# A minibinder for thiamine-phosphate pyrophosphorylase

The target was thiamine-phosphate pyrophosphorylase: MTFIRHAPRRGQPPARLLLSDPARLPDPRAAAARLPPGSGVLARDVAPGLLPGLARLCRARGLVLLVSGEGRVALRLRAGLHLPDRRPARHLLPFLAARRAGAPWAALSVAAHGRPGLARGRRLAADFVLLSPVFPTRSHPGAPSLGVWRFAALAARAGRPVLALGGMTRRNARRVPTAGFAAIDGLG

The starting binder was: MRFRADEPLRVTVRVGDDELRATFPRVTGEITVRAASGRRYVAIANPRADGTAIVMAKPADISDDEADEFLDNIRFEAVRQPDGRWRLRRIRR

Co-folded model of the target and the binder:
Amino acid sequence: MTFIRHAPRRGQPPARLLLSDPARLPDPRAAAARLPPGSGVLARDVAPGLLPGLARLCRARGLVLLVSGEGRVALRLRAGLHLPDRRPARHLLPFLAARRAGAPWAALSVAAHGRPGLARGRRLAADFVLLSPVFPTRSHPGAPSLGVWRFAALAARAGRPVLALGGMTRRNARRVPTAGFAAIDGLG
Amino acid sequence: MRFRADEPLRVTVRVGDDELRATFPRVTGEITVRAASGRRYVAIANPRADGTAIVMAKPADISDDEADEFLDNIRFEAVRQPDGRWRLRRIRR
């Protein structure tokens, strides 16, 4: 029985999740091509013209692709869906219908900054939760961060796999007790 | 080798002069444990992608931020042994 690993299952989140970013990594394809199979890419605010090529690259290299906030884009690309914090995703129900029907690509992830987001991850049976920010981050200067102990305590009670996000590098990821981590750079 | 998430993790954790016998019913969790000294500790276990787990323990009366100042003293790697037991080792810095 061979399963193509376009989406994580059963608590098998990607160990490394590459995030796109309009300022710092608007086209994630080159960085994604350097990731090991089973890694992931979260496409946030990627120009629509880049998405089909990114999806083809991810399929060819055994990477999990998720798109943020828009279920019809996820369906069209046969990609997973990421639910950002505090903002409702568009067309979530059609995506969940495909996921319920067993679509192997229909991974689901949610953003969390504390207990409410973790609870949302449990309610939705998300494949993983992105818990942030662990360390100070350029994306949200001055915002409070969790630190290692509080991150570990939240993750241990999450009931879903948790990836660390926010100020993560390969160096500091060794300090964080997590199944994997997400970053815009420093993964490869 | 892949560990099972519902498998218990039983370890002895040494923090300062105290020794804690910790049992996590799953490889992930948070427990409170009392040392022979009578002091109460909080212990946390979290799995890693490579099949190891990170175990951390602090006295219950110190803050989360204070614990982050002493991570090297309170953080351990749990490694599954061939006999099925878990062994802790210190994560060097």

Every structure and binding effect described here was predicted by computation, not measured.

## Around the target's Trp149 and Arg175

Round 1 changed binder Asp64 to Pro and Ile91 to Leu. Asp64 had touched and hydrogen-bonded to target Trp149; Ile91 had no steady partner. The pair was flagged as a predicted affinity gain and became the parent sequence, the basis for further mutations. Pro64 lay against target Trp149 and Arg150, while Leu91 grazed Arg174. Proline's compact ring may have suited this surface, though neither mutation was tested alone.

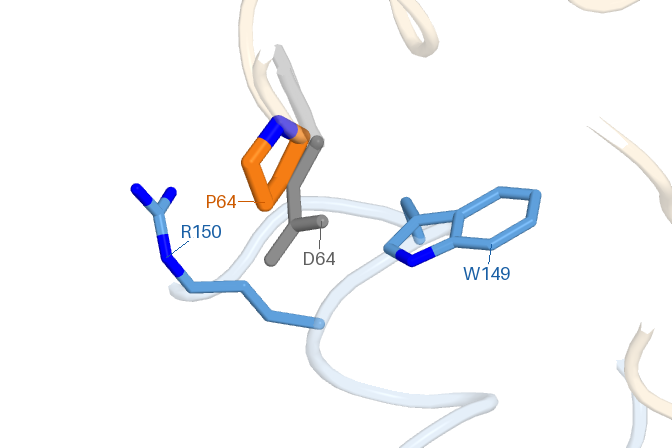
Binder Asp64 (gray) to Pro (orange), with target Trp149 and Arg150 in blue. Each close-up shows one of several predicted models, with close polar atoms joined by dashes; only those that persist from model to model count as bonds in the text.

Round 2 changed binder Arg75 to Pro. The arginine had rested against target Arg175, despite their like charges, and hydrogen-bonded to its backbone. The resulting binder was predicted to be looser than the parent sequence. Proline kept the contact without the bond, and binder Leu71 and Ile74 lost their contacts, suggesting a disturbed neighboring loop.

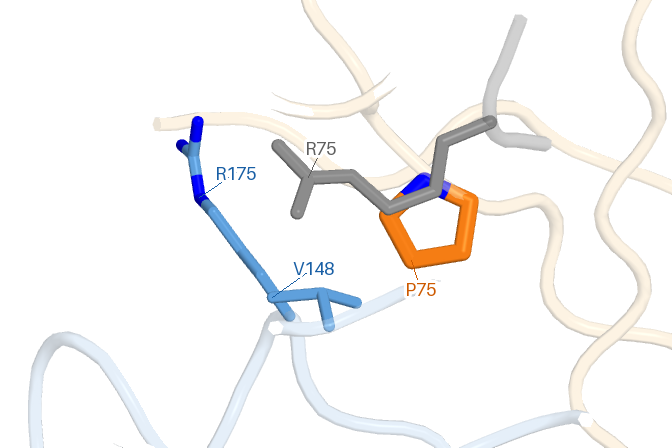
Binder Arg75 to Pro, with target Val148 and Arg175.

Round 3 changed binder Val42 to Met, at a strand position touching target Trp149. With methionine in place, the target was predicted to be engaged about as well as by the parent sequence, which was retained. The longer chain only brushed the tryptophan, apparently adding nothing useful.

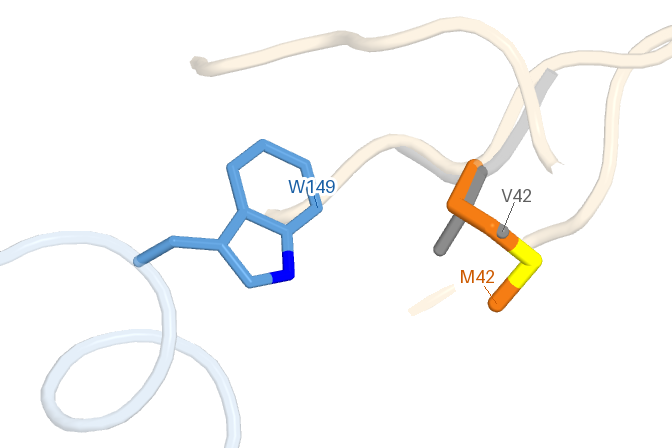
Binder Val42 to Met, with target Trp149.

Round 4 changed binder Thr28 to Met and Pro64 to Thr. Thr28 had touched target Ala156, and Pro64 both Trp149 and Arg150. The pair was flagged as a predicted affinity loss. Met28 still met Ala156, but Thr64 missed Arg150, and hydrogen bonds to target Arg174 and Arg175 disappeared elsewhere; any of these losses could have contributed.

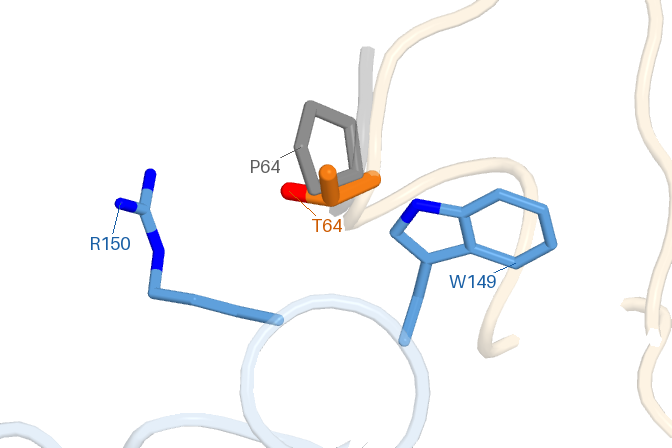
Binder Pro64 to Thr, with target Trp149 and Arg150.

Round 5 changed binder Ala67 to Arg and Leu71 to Ala, which had contacted target Trp149 and Val148 respectively. The resulting binder was computed to be far looser than the parent sequence. Neither replacement held a steady contact. Probably arginine was too long and polar for this hydrophobic patch, or alanine too short, or both.

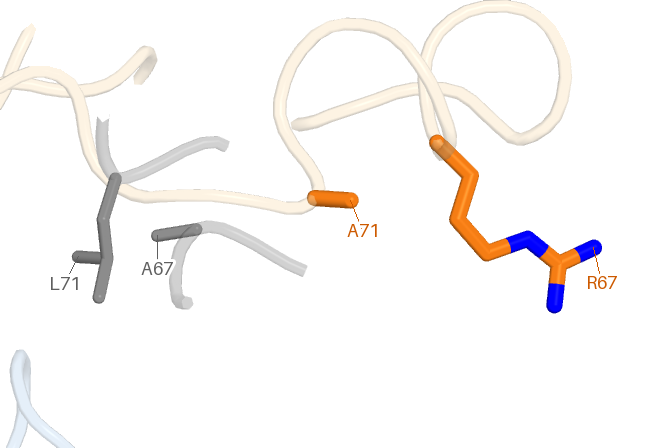
Binder Leu71 to Ala and Ala67 to Arg, with the old binder superimposed on the new pose.

Round 6 changed binder Asp68 to Asn and Arg75 to Asp. Asp68 had touched target Gly147 and Val148 and hydrogen-bonded to the backbone of Val148 and Trp149; Arg75 had bonded to target Arg175. With both in place, predicted engagement was far worse. Asn68 kept the backbone bonds but lost its packing against Val148, and Asp75 scarcely reached Arg175. Neutralizing position 68 may have mattered, since Val148 began a helix, and helix starts favor negative charge.

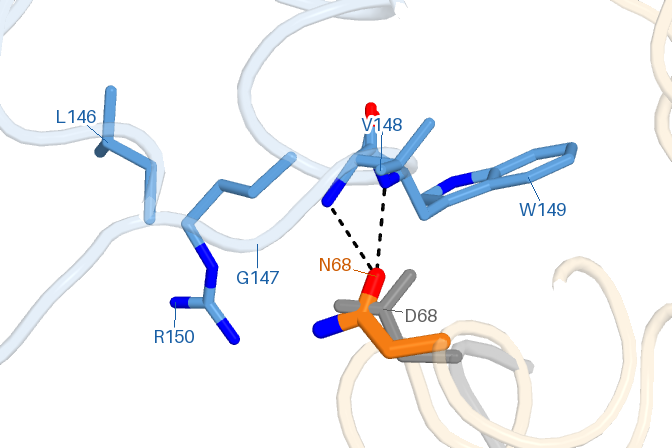
Binder Asp68 to Asn, with target Leu146 through Arg150.

## Along the target helix from Val148 to Arg157

Round 7 changed binder Asn46 to Gln. This strand residue had hydrogen-bonded to the backbone of target Ala152 and Ala156 and touched Ala156 and Pro177. The mutation was flagged as a predicted affinity loss. Glutamine lay against Ala155 and Pro177 but made neither bond, its extra methylene presumably displacing the amide.

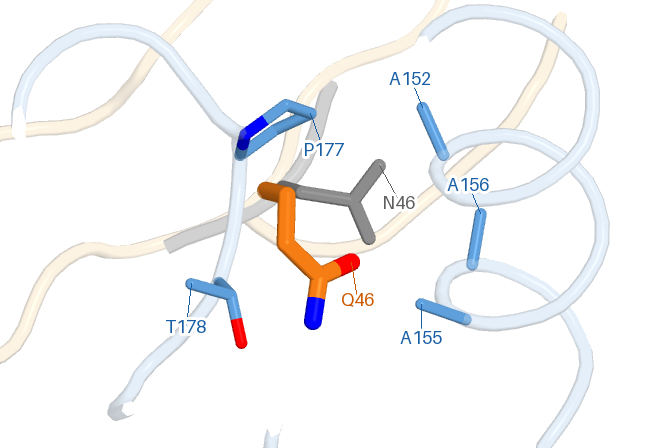
Binder Asn46 to Gln, with target Ala152, Ala155, Ala156 and Pro177.

Round 8 changed binder Ile44 to Val and Ala67 to Val. Both had touched target Trp149, and Ile44 also Ala152 and Ala153. The resulting binder was modelled as looser than the parent sequence. Both valines met Trp149, but Val44 fell short of Ala152, perhaps leaving a gap against the helix.

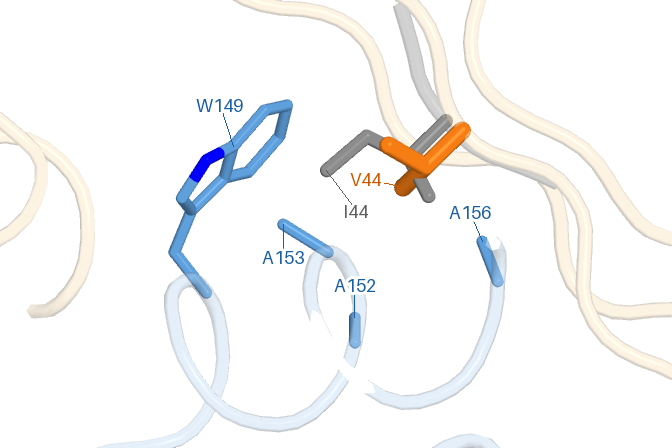
Binder Ile44 to Val, with target Trp149, Ala152 and Ala153.

Round 9 changed binder Asp65 to Ala and Asp68 to Tyr. Asp65 had formed a salt bridge with target Arg150, while Asp68 had bonded to the helix start. With these mutations in place, predicted engagement was far worse. Ala65 made no steady contact, and Tyr68 merely skimmed target Val148 and Trp149, its ring probably unable to fit where the carboxylate had bonded.

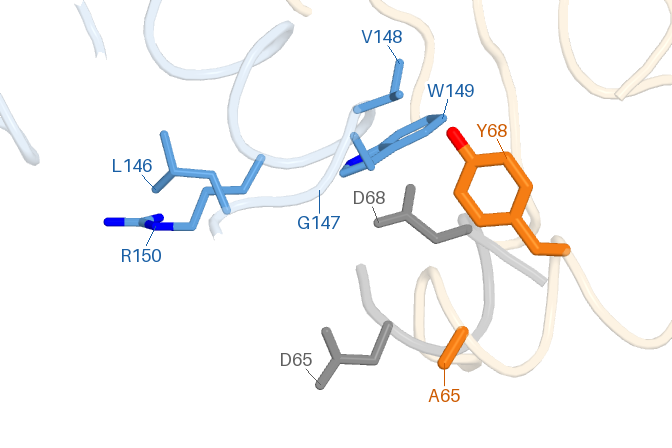
Binder Asp68 to Tyr and Asp65 to Ala, with target Leu146 through Arg150.

Round 10 changed binder Pro64 to Asp and Leu71 to Ala. Proline had touched target Trp149 and Arg150, and leucine Val148. The flag was a computed affinity loss. Asp64 regained its hydrogen bond to Trp149, which apparently did not make up for the packing lost at Arg150 and Val148.

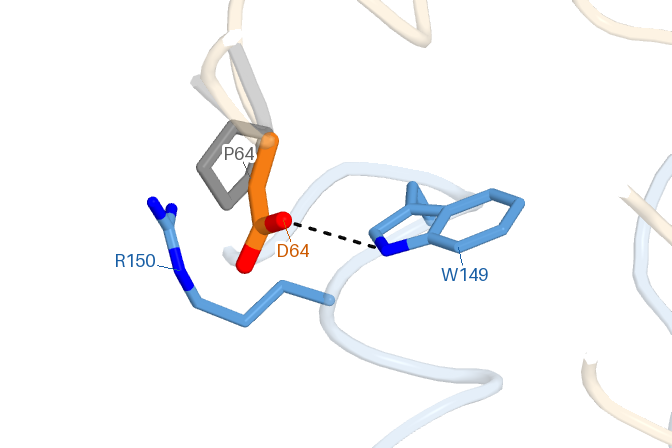
Binder Pro64 to Asp, with target Trp149 and Arg150.

## The target's arginines and their neighbors

Round 11 changed binder Asp65 to Trp, replacing the salt-bridge partner of target Arg150. The resulting binder was predicted to be about as tight as the parent sequence, which was retained. Trp65 lay against Arg150, so packing may have compensated for the lost charge pair. This pointed to Asp68 as the likelier source of round 9's loss.

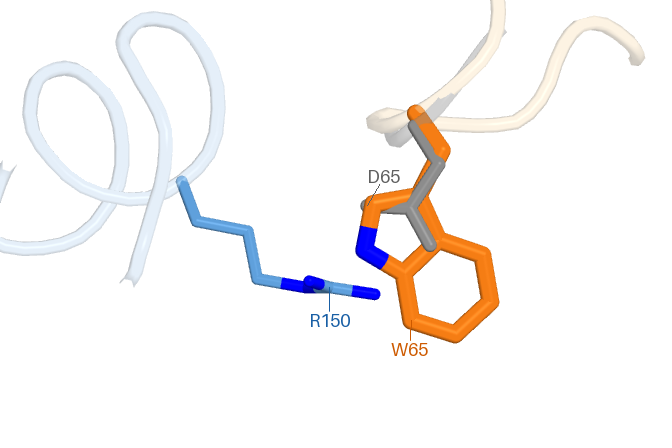
Binder Asp65 to Trp, with target Arg150.

Round 12 changed binder Phe3 to Tyr and Arg75 to Leu. Phe3 had no steady partner; Arg75 had bonded to target Arg175. With both in place, predicted engagement was better, and this design became the parent sequence. Tyr3 made no steady contact, Leu75 rested against Arg175, and binder Asp72 gained a salt bridge to that arginine. Removing repulsion plausibly helped, though the proline and aspartate variants suggested that the replacement's shape and chemistry mattered too.

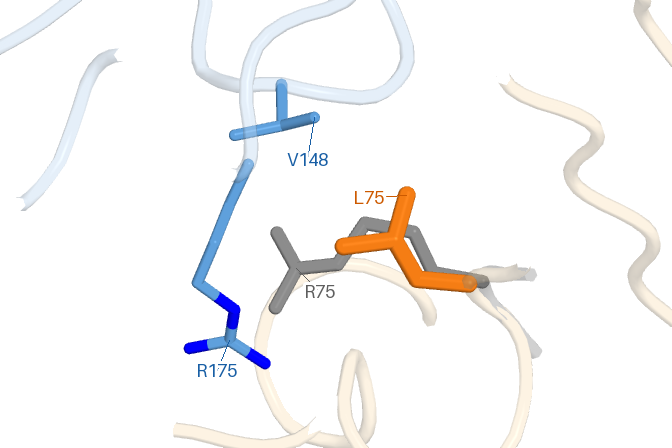
Binder Arg75 to Leu, with target Val148 and Arg175.

Round 13 changed binder Lys58 to Val and Asp72 to Trp. Lys58 had lain against target Trp149, and Asp72 had paired with target Arg175. The pair was flagged as a large predicted affinity loss. Val58 still touched Trp149, but Trp72 held Arg175 only through a backbone hydrogen bond, making the lost salt bridge a plausible contributor.

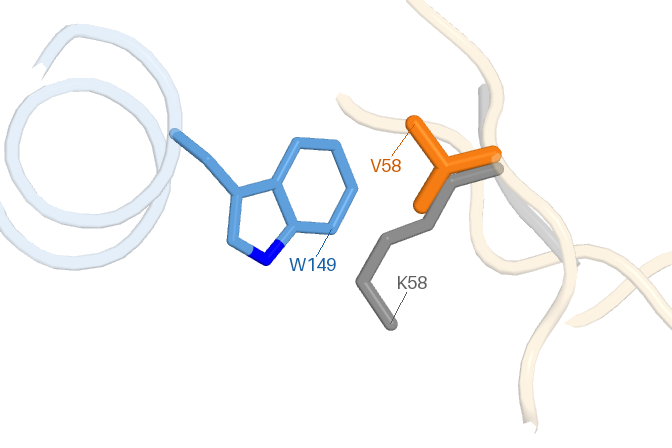
Binder Lys58 to Val, with target Trp149.

Round 14 changed binder Asp68 to Arg and Ile74 to Phe. Asp68 had capped the target helix, and Ile74 had touched its Trp149. The resulting binder was predicted to be far looser than the parent sequence. Arg68 bonded instead to the backbone of target Leu146 and sat near Arg150, which probably repelled it. Phe74 found no steady contact.

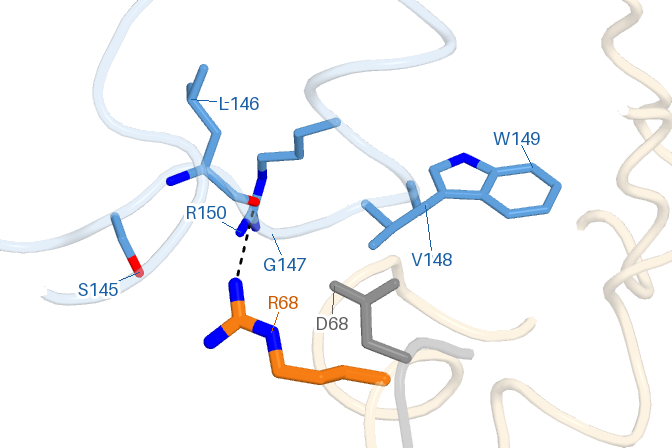
Binder Asp68 to Arg, with target Ser145 through Arg150.

## The binder's strands and the surface opposite

Round 15 changed binder Pro47 to Ala. The proline had grazed target Pro177, Thr178 and Ala179. With alanine in place, predicted engagement was better, and this design became the parent sequence. Ala47 only brushed Thr178 and Ala179, but the backbones of binder Arg2 and Tyr3 gained hydrogen bonds to target Gln12, against which Tyr3 also packed. Removing proline from a strand may have let the binder's N-terminus settle.

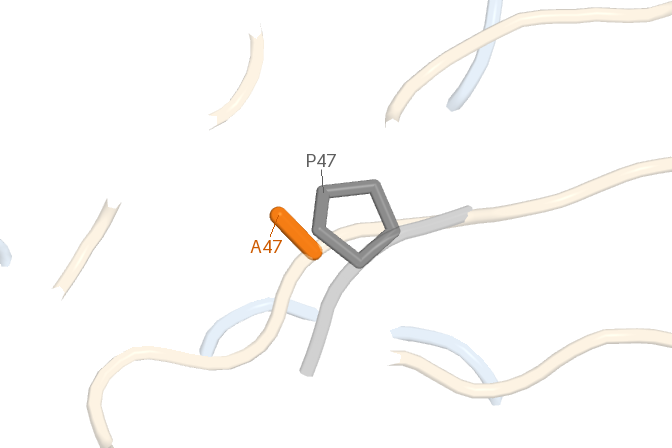
Binder Pro47 to Ala.

Round 16 changed binder Gly29 to Trp and Leu91 to Gln. Gly29 had lightly touched target Ala156, and Leu91 target Arg174 and Arg175. The flag was a large predicted affinity loss. Trp29 still only grazed Ala156, Gln91 had no steady partner, and the newly gained contacts with target Gln12 vanished. The mutated residues' own contacts did not explain so large an effect.

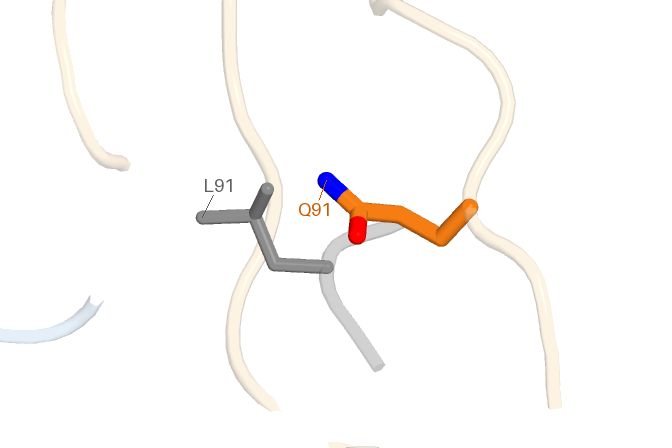
Binder Leu91 to Gln, with the old binder superimposed on the new pose.

Round 17 changed binder Ile44 to Phe and Pro64 to Tyr. Ile44 had touched target Trp149, Ala152 and Ala153, and Pro64 target Trp149 and Arg150. The resulting binder was modelled as looser than the parent sequence. Both rings kept those partners, but binder Val42 lost Trp149 and binder Asn46 its bond to Ala152, suggesting that added bulk displaced neighbors.

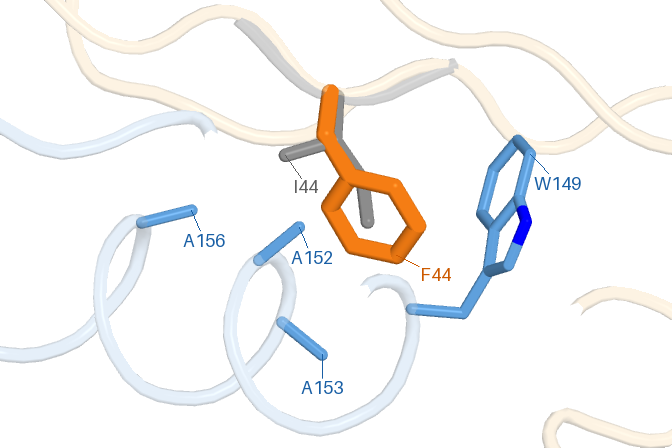
Binder Ile44 to Phe, with target Trp149, Ala152 and Ala153.

## The interface as a whole

The best design came from round 15 and was predicted to bind far better than the start. It carried Phe3 to Tyr, Pro47 to Ala, Asp64 to Pro, Arg75 to Leu and Ile91 to Leu.

Its sequence was: MRYRADEPLRVTVRVGDDELRATFPRVTGEITVRAASGRRYVAIANARADGTAIVMAKPADISPDEADEFLDNILFEAVRQPDGRWRLRRLRR

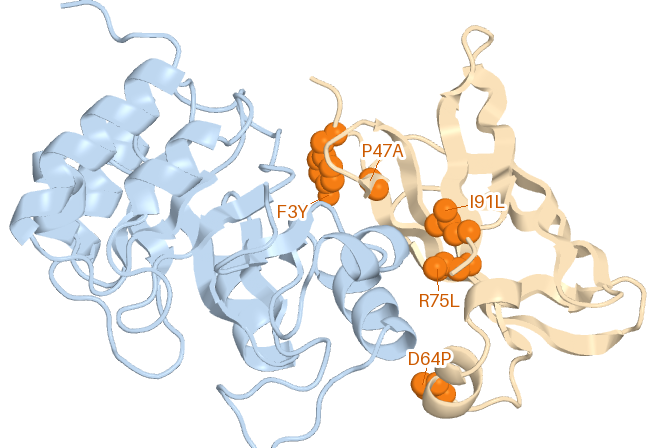
The final complex, with the target pale blue, the binder pale orange and side chains differing from the start as orange spheres.

The predictions favored a close-fitting, largely nonpolar surround for target Val148 and Trp149, supplied by binder Val42, Ile44, Met56, Lys58, Pro64, Ala67, Leu71 and Ile74. They also favored short polar side chains bonding to the backbone at both ends of that target helix: binder Asp68 at its start and Asn46 near its end. Beside target Arg175, the preferred arrangement was leucine at binder position 75 with aspartate at 72. Alanine was preferred to proline at binder position 47, while Met42 and Trp65 were tolerated.

The predictions disfavored designs that replaced binder Asp68, lengthened Asn46, shortened Leu71, resized Ile44 or put proline at 75, although only the Asn46 and proline mutations were tested alone.